Engineer: The target is a DUF1292 domain-containing protein from Methanobacterium.

Its sequence is: MDKDEFVEQISKGQENVVGVEFDENEVDVVYDVTDPDTGEYDPLVVIDTANMAHEHKINGKLLSLNFFEDGDLRCARLCLNIDILNDDDLLL

The starting nanobody, numbered sequentially along its chain, is: EVQVVESGGGLVQPGGSLRLSCAASGFTFSSSNRIMAWYRQAPGNQHERVAIIYVNGRTKYPDSVKGRFTISRDNAKNTGYLQMNSLKSEDTAVYYCARVRLAPGGFGFDYYWGQGTQVTVSS

This is the structural model for those sequences.
Amino acid sequence: MDKDEFVEQISKGQENVVGVEFDENEVDVVYDVTDPDTGEYDPLVVIDTANMAHEHKINGKLLSLNFFEDGDLRCARLCLNIDILNDDDLLL
Amino acid sequence: EVQVVESGGGLVQPGGSLRLSCAASGFTFSSSNRIMAWYRQAPGNQHERVAIIYVNGRTKYPDSVKGRFTISRDNAKNTGYLQMNSLKSEDTAVYYCARVRLAPGGFGFDYYWGQGTQVTVSS
Repeated sequence: MDKDEFVEQISKGQENVVGVEFDENEVDVVYDVTDPDTGEYDPLVVIDTANMAHEHKINGKLLSLNFFEDGDLRCARLCLNIDILNDDDLLL
Repeated sequence: EVQVVESGGGLVQPGGSLRLSCAASGFTFSSSNRIMAWYRQAPGNQHERVAIIYVNGRTKYPDSVKGRFTISRDNAKNTGYLQMNSLKSEDTAVYYCARVRLAPGGFGFDYYWGQGTQVTVSS
């Protein structure tokens, strides 16, 4: 799958995708998990992200999940092995 | 080499408007590397992000500028913009356009920005 096609697919129906980076057979996806009302981590989005990461871990696809902050943004960075990915792997 | 050059700053009265420009070279905003942000820094303060545009085109602003500032891109010119309306004295700062990348193998973002452009809002 072309990198631009992947970005379009992962962004479809997911407004909180901030960025996507590729490195050989790995992909990093960054999600905005900020609560717009409080400026803190949105607990529902964080739980959804953790559940998605857990399913990837069970399937042996997950390389890492990390949370970080940048000013008023609260972000989740998910790193996956793309050799075994499909369109459904990155939906929240 | 990857470069960004900010322009369009100046002296403006409170309530005025300015449009800042960000000319990019060595990369394309319109590719899979589409994250762009505007930051500002006043003397004695840390950098504050005032606008970001996501890979999917969605934009975000902090409350301090929401409704007054608008980030955009012109893919044909490989140029980003920040439209600033209803300017206040608190908006006085050096404004930086940033290419934002995911830090390789690490946490957070890597930022590539230029020298900045001064915006001064004063009577």

Analyst: All structures and outcomes here are computed predictions, with no experimental confirmation.

Engineer: What does Val55Asp in the binder's CDR2 do?

Analyst: It ranks lower than the start. Val55 rests against target Val7, Val17, Val18 and Gly19, and its backbone hydrogen-bonds to that of Val18. The aspartate variant cannot be placed reliably, but a charge probably suits this nonpolar patch poorly.

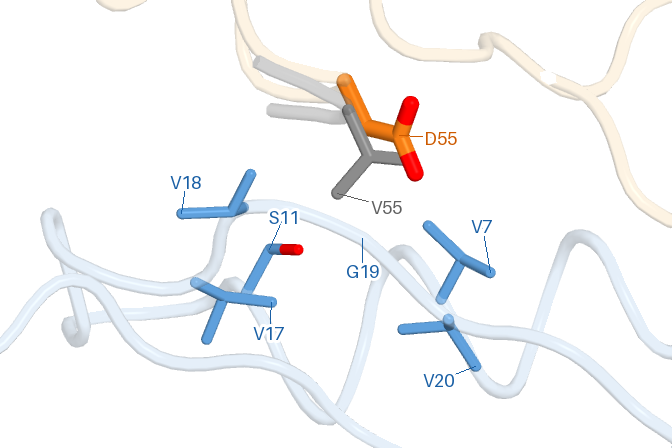
Val55Asp laid onto the earlier pose near target Val7, Val17 and Val18, with the old side chain gray, the new one orange and target residues blue. Here and below, any dashes link polar atoms that lie close in one sampled model; the description keeps to bonds found in a majority of the models.

Engineer: And Phe109Ile, in CDR3?

Analyst: Predicted affinity is far lower. The phenylalanine lies against target Val30, Phe68, Asp70 and Cys75, whereas isoleucine leaves the binding arrangement uncertain. A shorter, branched side chain may be unable to cover the same surface.

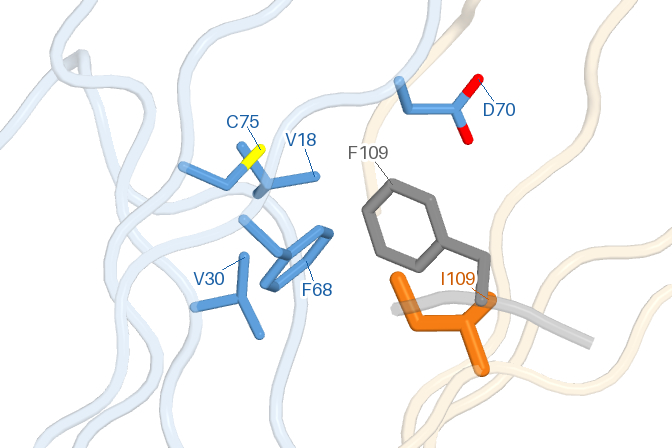
Phe109Ile laid onto the earlier pose, with target Val30, Phe68, Asp70 and Cys75.

Engineer: What about its neighbor, with Gly108Asn?

Analyst: That is computed to be unfavorable. Gly108 only grazes target Phe68 and Arg77, and the variant has no dependable placement. With so little contact to lose, glycine may matter for the loop shapes it allows.

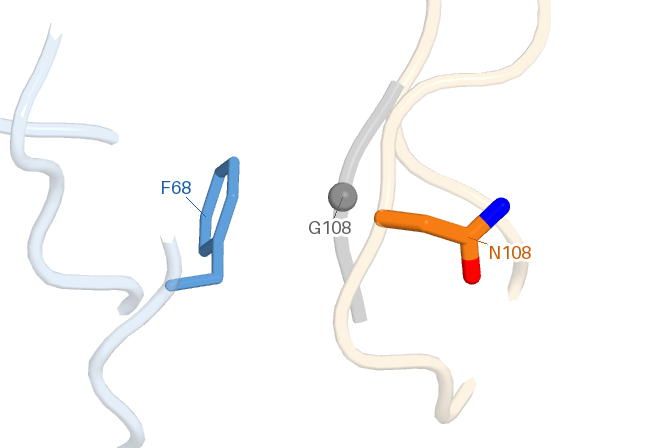
Gly108Asn beside target Phe68.

Engineer: How does Gly108Pro fare?

Analyst: It ranks far lower, so the start remains the incumbent. Again the complex is too uncertain to yield new contacts. Proline restricts the backbone and removes its amide hydrogen, which could disrupt a turn that glycine permits.

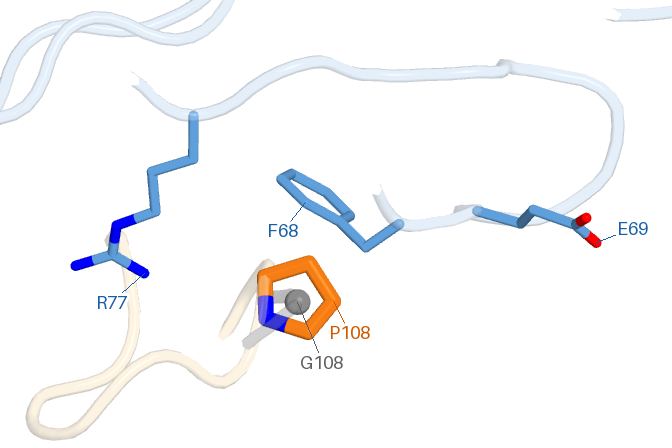
Gly108Pro with target Phe68, Glu69 and Arg77.

Engineer: Elsewhere in CDR3, what comes of Leu102Ile?

Analyst: Predicted affinity is higher, and this variant becomes the incumbent. Leucine meets target Glu21, Asp28 and Val30; isoleucine keeps those and adds Gly19, Val20 and Arg77. Binder Arg101 also settles against its salt-bridge partner, target Glu21. Branching nearer the backbone seems to fit these strands better while keeping the side chain nonpolar.

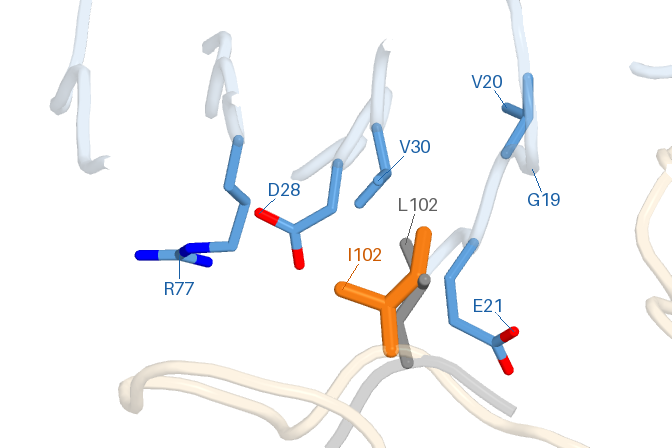
Leu102Ile among target Gly19, Val20, Glu21, Asp28, Val30 and Arg77.

Engineer: How does Ser31Val in CDR1 compare with that?

Analyst: It ranks about level and is not kept. Serine has no consistent partner, while valine reaches target Lys3, Asp4 and Phe22. The added contact brings no computed benefit.

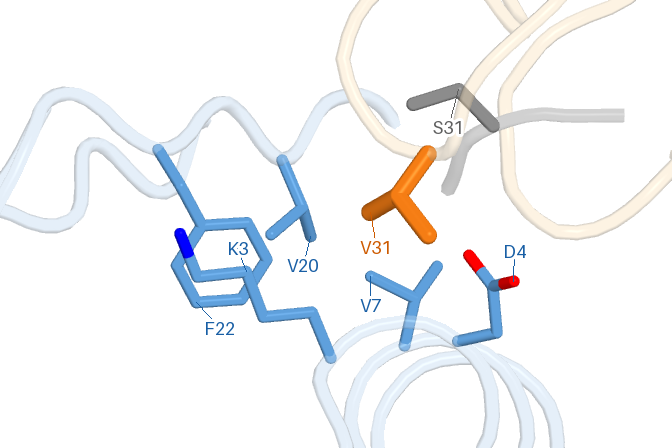
Ser31Val near target Lys3, Asp4 and Phe22, with the old binder laid onto the new pose.

Engineer: What happens with Tyr54Phe in CDR2?

Analyst: Predicted affinity is essentially unchanged, so tyrosine stays. It contacts target Val17, Val18 and Asp32, hydrogen-bonding to the last. Phenylalanine lacks the hydroxyl and sits against target Val18 and Leu73, while binder Ile102 loses target Arg77. The gain and losses may offset each other.

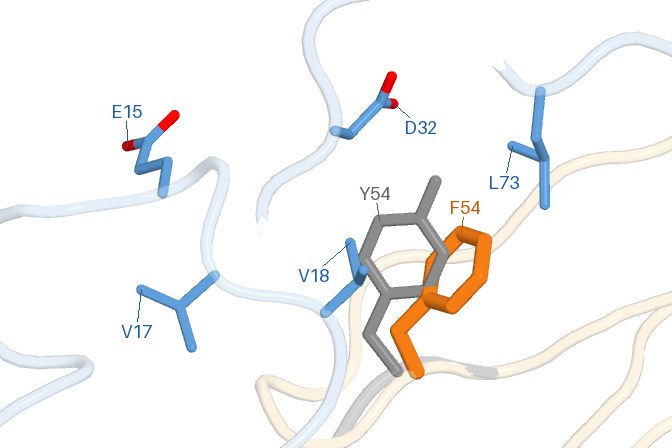
Tyr54Phe with target Val17, Val18, Asp32 and Leu73.

Engineer: And Phe109Tyr in CDR3?

Analyst: It ranks lower. Tyrosine retains target Val30, Phe68 and Asp70 and hydrogen-bonds to the Val18 backbone, but gives up Cys75. Binder Arg34 and Lys60 gain salt bridges to target Glu8 and Asp72, respectively, and binder Asn56 meets target Ser11, yet Ile102 loses target Arg77. Accommodating the hydroxyl may shift the binder at a cost the new bonds do not repay.

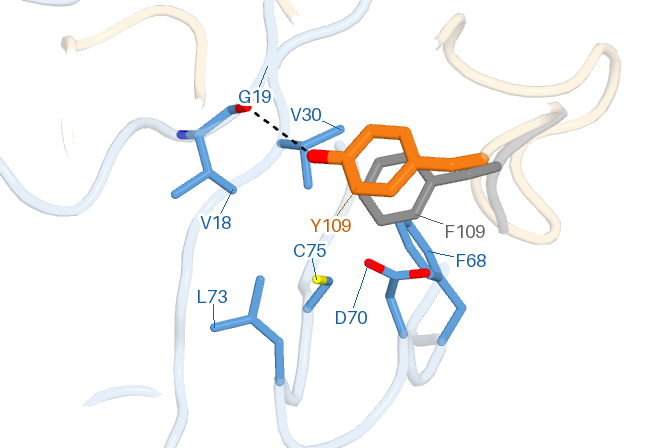
Phe109Tyr with target Val18, Val30, Phe68, Asp70 and Cys75.

Engineer: Where does Gly108Thr land?

Analyst: It is computed to be unfavorable. Threonine brushes target Phe68 just as glycine does, so contacts do not explain the drop. As with asparagine and proline, lost backbone freedom is a plausible cause.

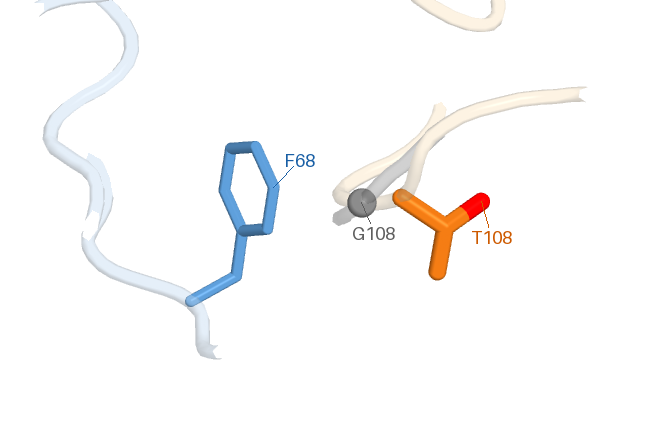
Gly108Thr next to target Phe68.

Engineer: Back in CDR2, what about Tyr54Leu?

Analyst: Predicted affinity is lower. Leucine keeps target Val18 but loses Val17 and Asp32, hydrogen bond included. Binder Ile102 also parts from target Arg77, and binder Phe107 from target Asn66. Since phenylalanine is tolerated, the missing ring probably matters more than the missing hydroxyl.

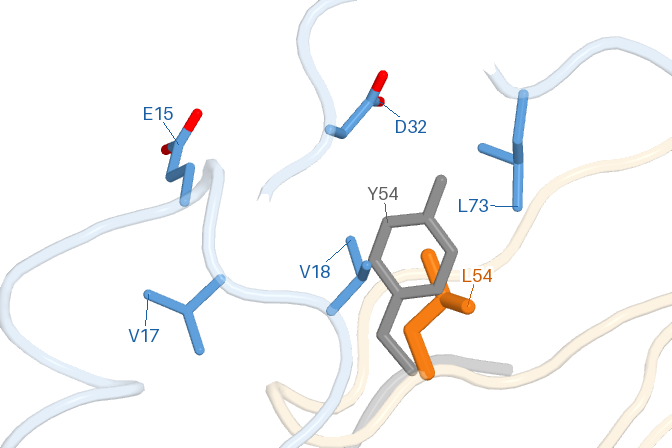
Tyr54Leu with target Val17, Val18 and Asp32.

Engineer: What is the effect of Ser32Met in CDR1?

Analyst: It is computed to be neutral and is set aside. Serine hydrogen-bonds to target Asp4 and touches Val7, whereas methionine only skims Val20 and Glu21. Binder Arg101 also fits less closely against target Glu21. The serine's contacts with the helix appear dispensable.

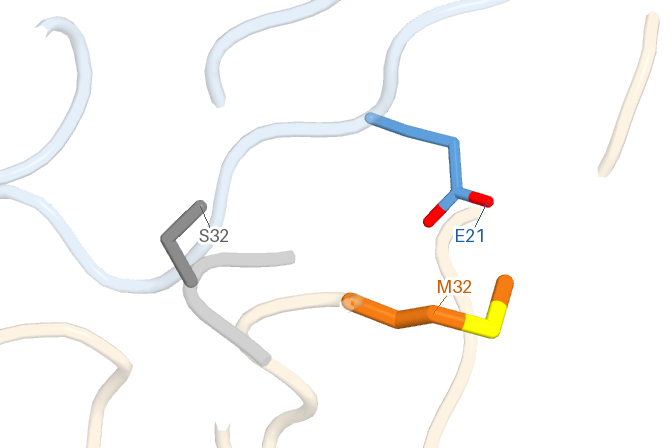
Ser32Met near target Glu21, with the old binder laid onto the new pose.

Engineer: How about Ile102Lys in CDR3?

Analyst: It ranks far lower, and no trustworthy arrangement emerges. Target Glu21 and Asp28 might look like partners for lysine, but isoleucine also lies against Val20, Val30 and Arg77. The site seems to need compact nonpolar bulk, which a long, charged chain supplies poorly.

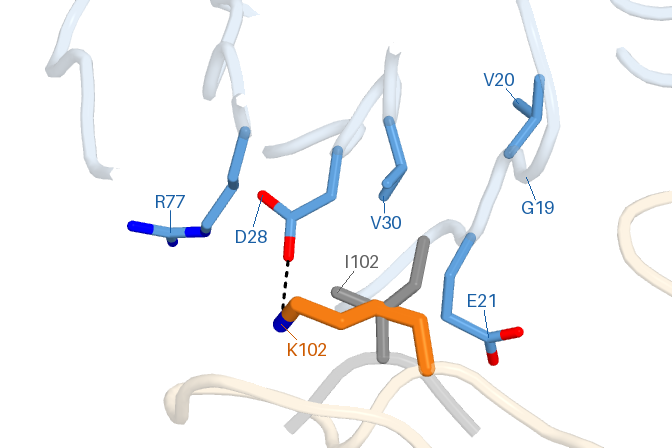
Ile102Lys among target Val20, Glu21, Asp28, Val30 and Arg77.

Engineer: And Phe109Met?

Analyst: That is computed to be strongly unfavorable. The ring's contacts around target Val30 and Phe68 give way to an uncertain complex. Methionine is nonpolar, like isoleucine, so the flat aromatic shape probably matters beyond hydrophobicity alone.

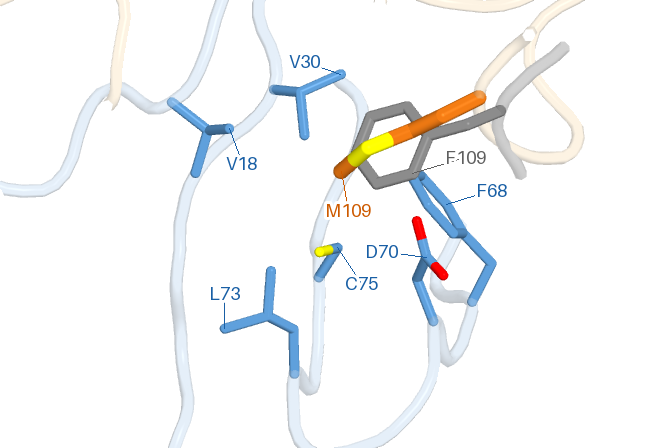
Phe109Met with target Val30, Phe68, Asp70 and Cys75.

Engineer: What does Ile52Asp do in CDR2?

Analyst: It ranks about the same and is not carried forward. Isoleucine's marginal contact with target Leu73 disappears, and aspartate finds no lasting partner. Elsewhere, binder Arg34 gains a salt bridge to target Glu8, and binder Asn56 reaches target Ser11. The charge may be tolerated because this position is peripheral.

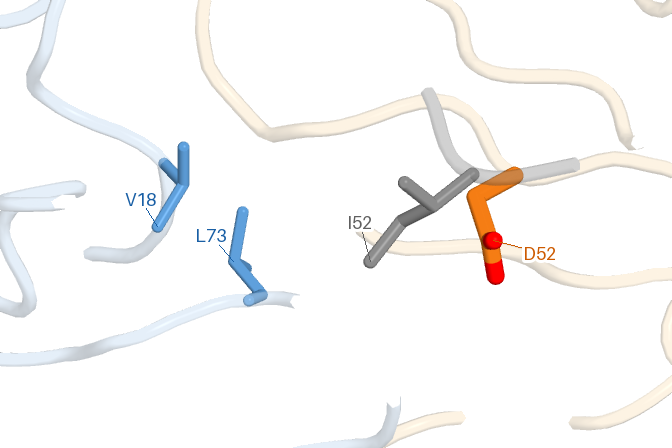
Ile52Asp near target Val18 and Leu73.

Engineer: How does Phe107Tyr in CDR3 come out?

Analyst: Predicted affinity holds steady, and the incumbent stands. Tyrosine keeps target Asn66 and adds Phe68, while binder Phe109 gains target Val18. There appears to be room for the hydroxyl, but no clear reward.

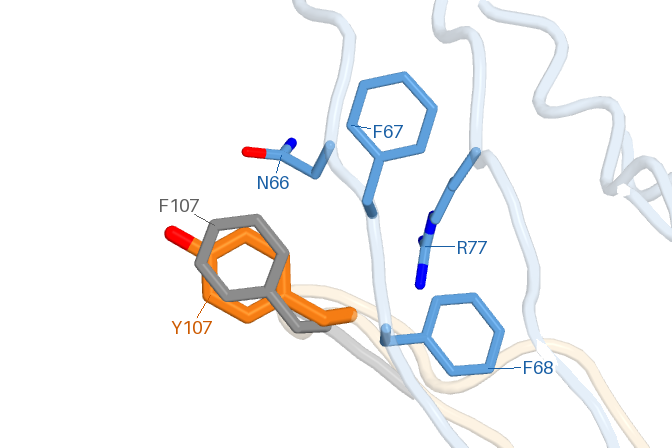
Phe107Tyr beside target Asn66 and Phe68.

Engineer: What about Asn56Gln in CDR2?

Analyst: It ranks alongside the incumbent without replacing it. Asparagine hydrogen-bonds to the backbone of target Glu15; the longer glutamine instead bonds to Glu8 and touches Ser11 on the helix. Binder Ile102 loses target Arg77. It looks like an even exchange.

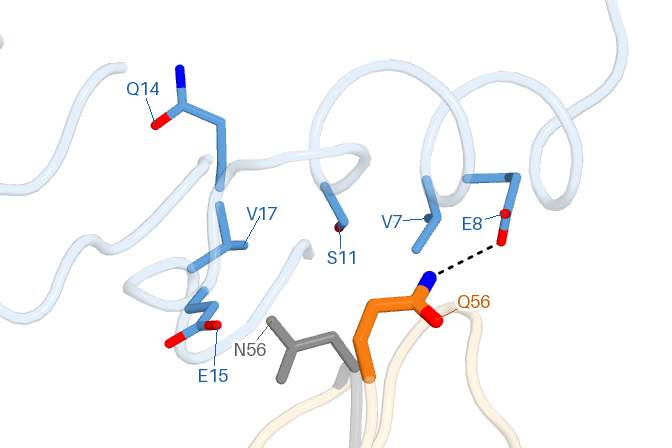
Asn56Gln with target Glu8, Ser11 and Glu15.

Engineer: And Asn56Ser?

Analyst: It ranks higher and joins Ile102 in the new incumbent. Serine keeps the hydrogen bond to the target's Glu15 backbone, adds bonding to the Val17 backbone, and nestles against both residues. Binder Phe109 also gains target Val18. The shorter polar side chain probably lets CDR2 approach this target loop more closely.

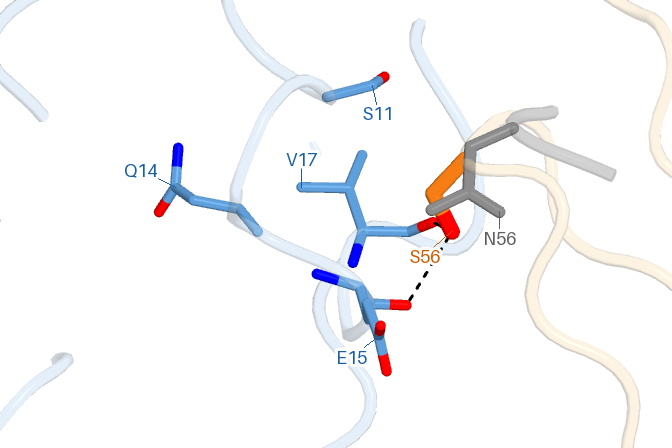
Asn56Ser beside target Gln14, Glu15 and Val17.

Engineer: On that background, what does Ser31Val do?

Analyst: It is again computed to be neutral, so serine stays. Here serine makes only glancing contact with target Val7, and valine has no persistent partner. This CDR1 position seems to contribute little in either setting.

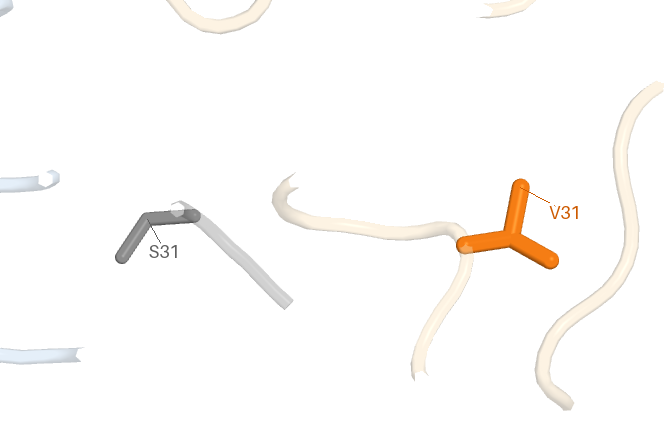
Ser31Val with the old binder laid onto the new pose and no target residue close enough to draw.

Engineer: And Tyr54Phe on the same background?

Analyst: It is computed to be favorable and is kept. The hydrogen bond to target Asp32 goes, but the ring now retains contact with Val17, Val18 and Asp32 while adding Leu73. Binder Ile102 loses target Asp28. Only Asn56Ser separates this background from the one where the substitution is neutral, so serine may position CDR2 to suit the less polar ring.

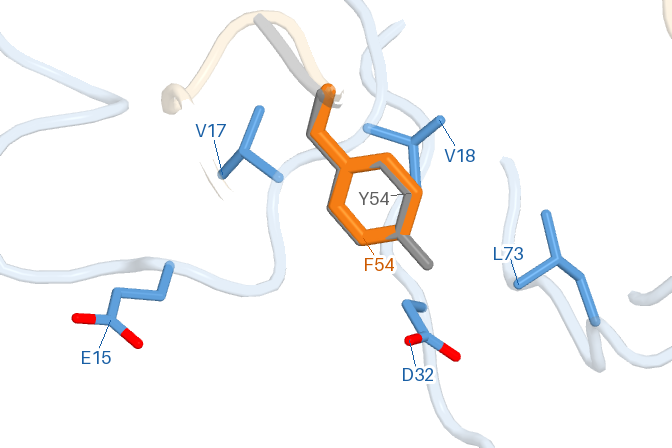
Tyr54Phe among target Val17, Val18, Asp32 and Leu73.

Engineer: Where does that leave the design?

Analyst: The best variant overall carries Tyr54Phe, Asn56Ser and Leu102Ile. It ranks far higher than the start, with moderate confidence in its predicted interface.

Its sequence is: EVQVVESGGGLVQPGGSLRLSCAASGFTFSSSNRIMAWYRQAPGNQHERVAIIFVSGRTKYPDSVKGRFTISRDNAKNTGYLQMNSLKSEDTAVYYCARVRIAPGGFGFDYYWGQGTQVTVSS

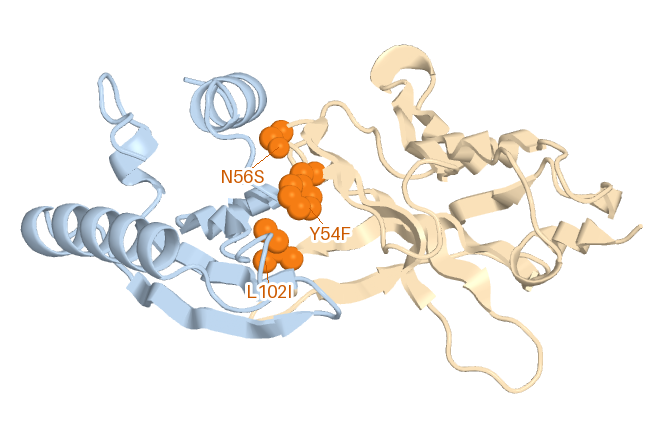
The whole final complex, with the target pale blue, the binder pale orange and the side chains changed by Tyr54Phe, Asn56Ser and Leu102Ile as orange spheres.

Engineer: What does this target want from a binder?

Analyst: The predictions favor closely fitting nonpolar side chains across the target's strands. In CDR3, that means isoleucine at 102, against target Gly19 through Glu21 and Val30, and phenylalanine at 109, against Val30, Phe68 and Cys75. Binder position 108 does best as glycine, while 107 accepts phenylalanine or tyrosine.

In CDR2, they favor an aromatic ring at 54, valine at 55 beside target Val18, and a small, polar serine at 56 to bond with the target's loop backbone. With that serine present, phenylalanine ranks above tyrosine at 54.

Polar contacts surround these patches. Binder Arg49 pairs with target Asp70 and Asp72, binder Lys60 with target Asp32, and binder Arg101 with target Glu21, while the CDR3 backbone hydrogen-bonds to target Arg77. No variant tests these directly, so their importance is inferred.

The predictions argue against aspartate at binder position 55, lysine at 102, leucine at 54, replacing Gly108, and exchanging Phe109 for isoleucine, methionine or even tyrosine. The substitutions at binder positions 31, 32 and 52 make little difference, so the predicted gains lie in refining the fit at 54, 56 and 102.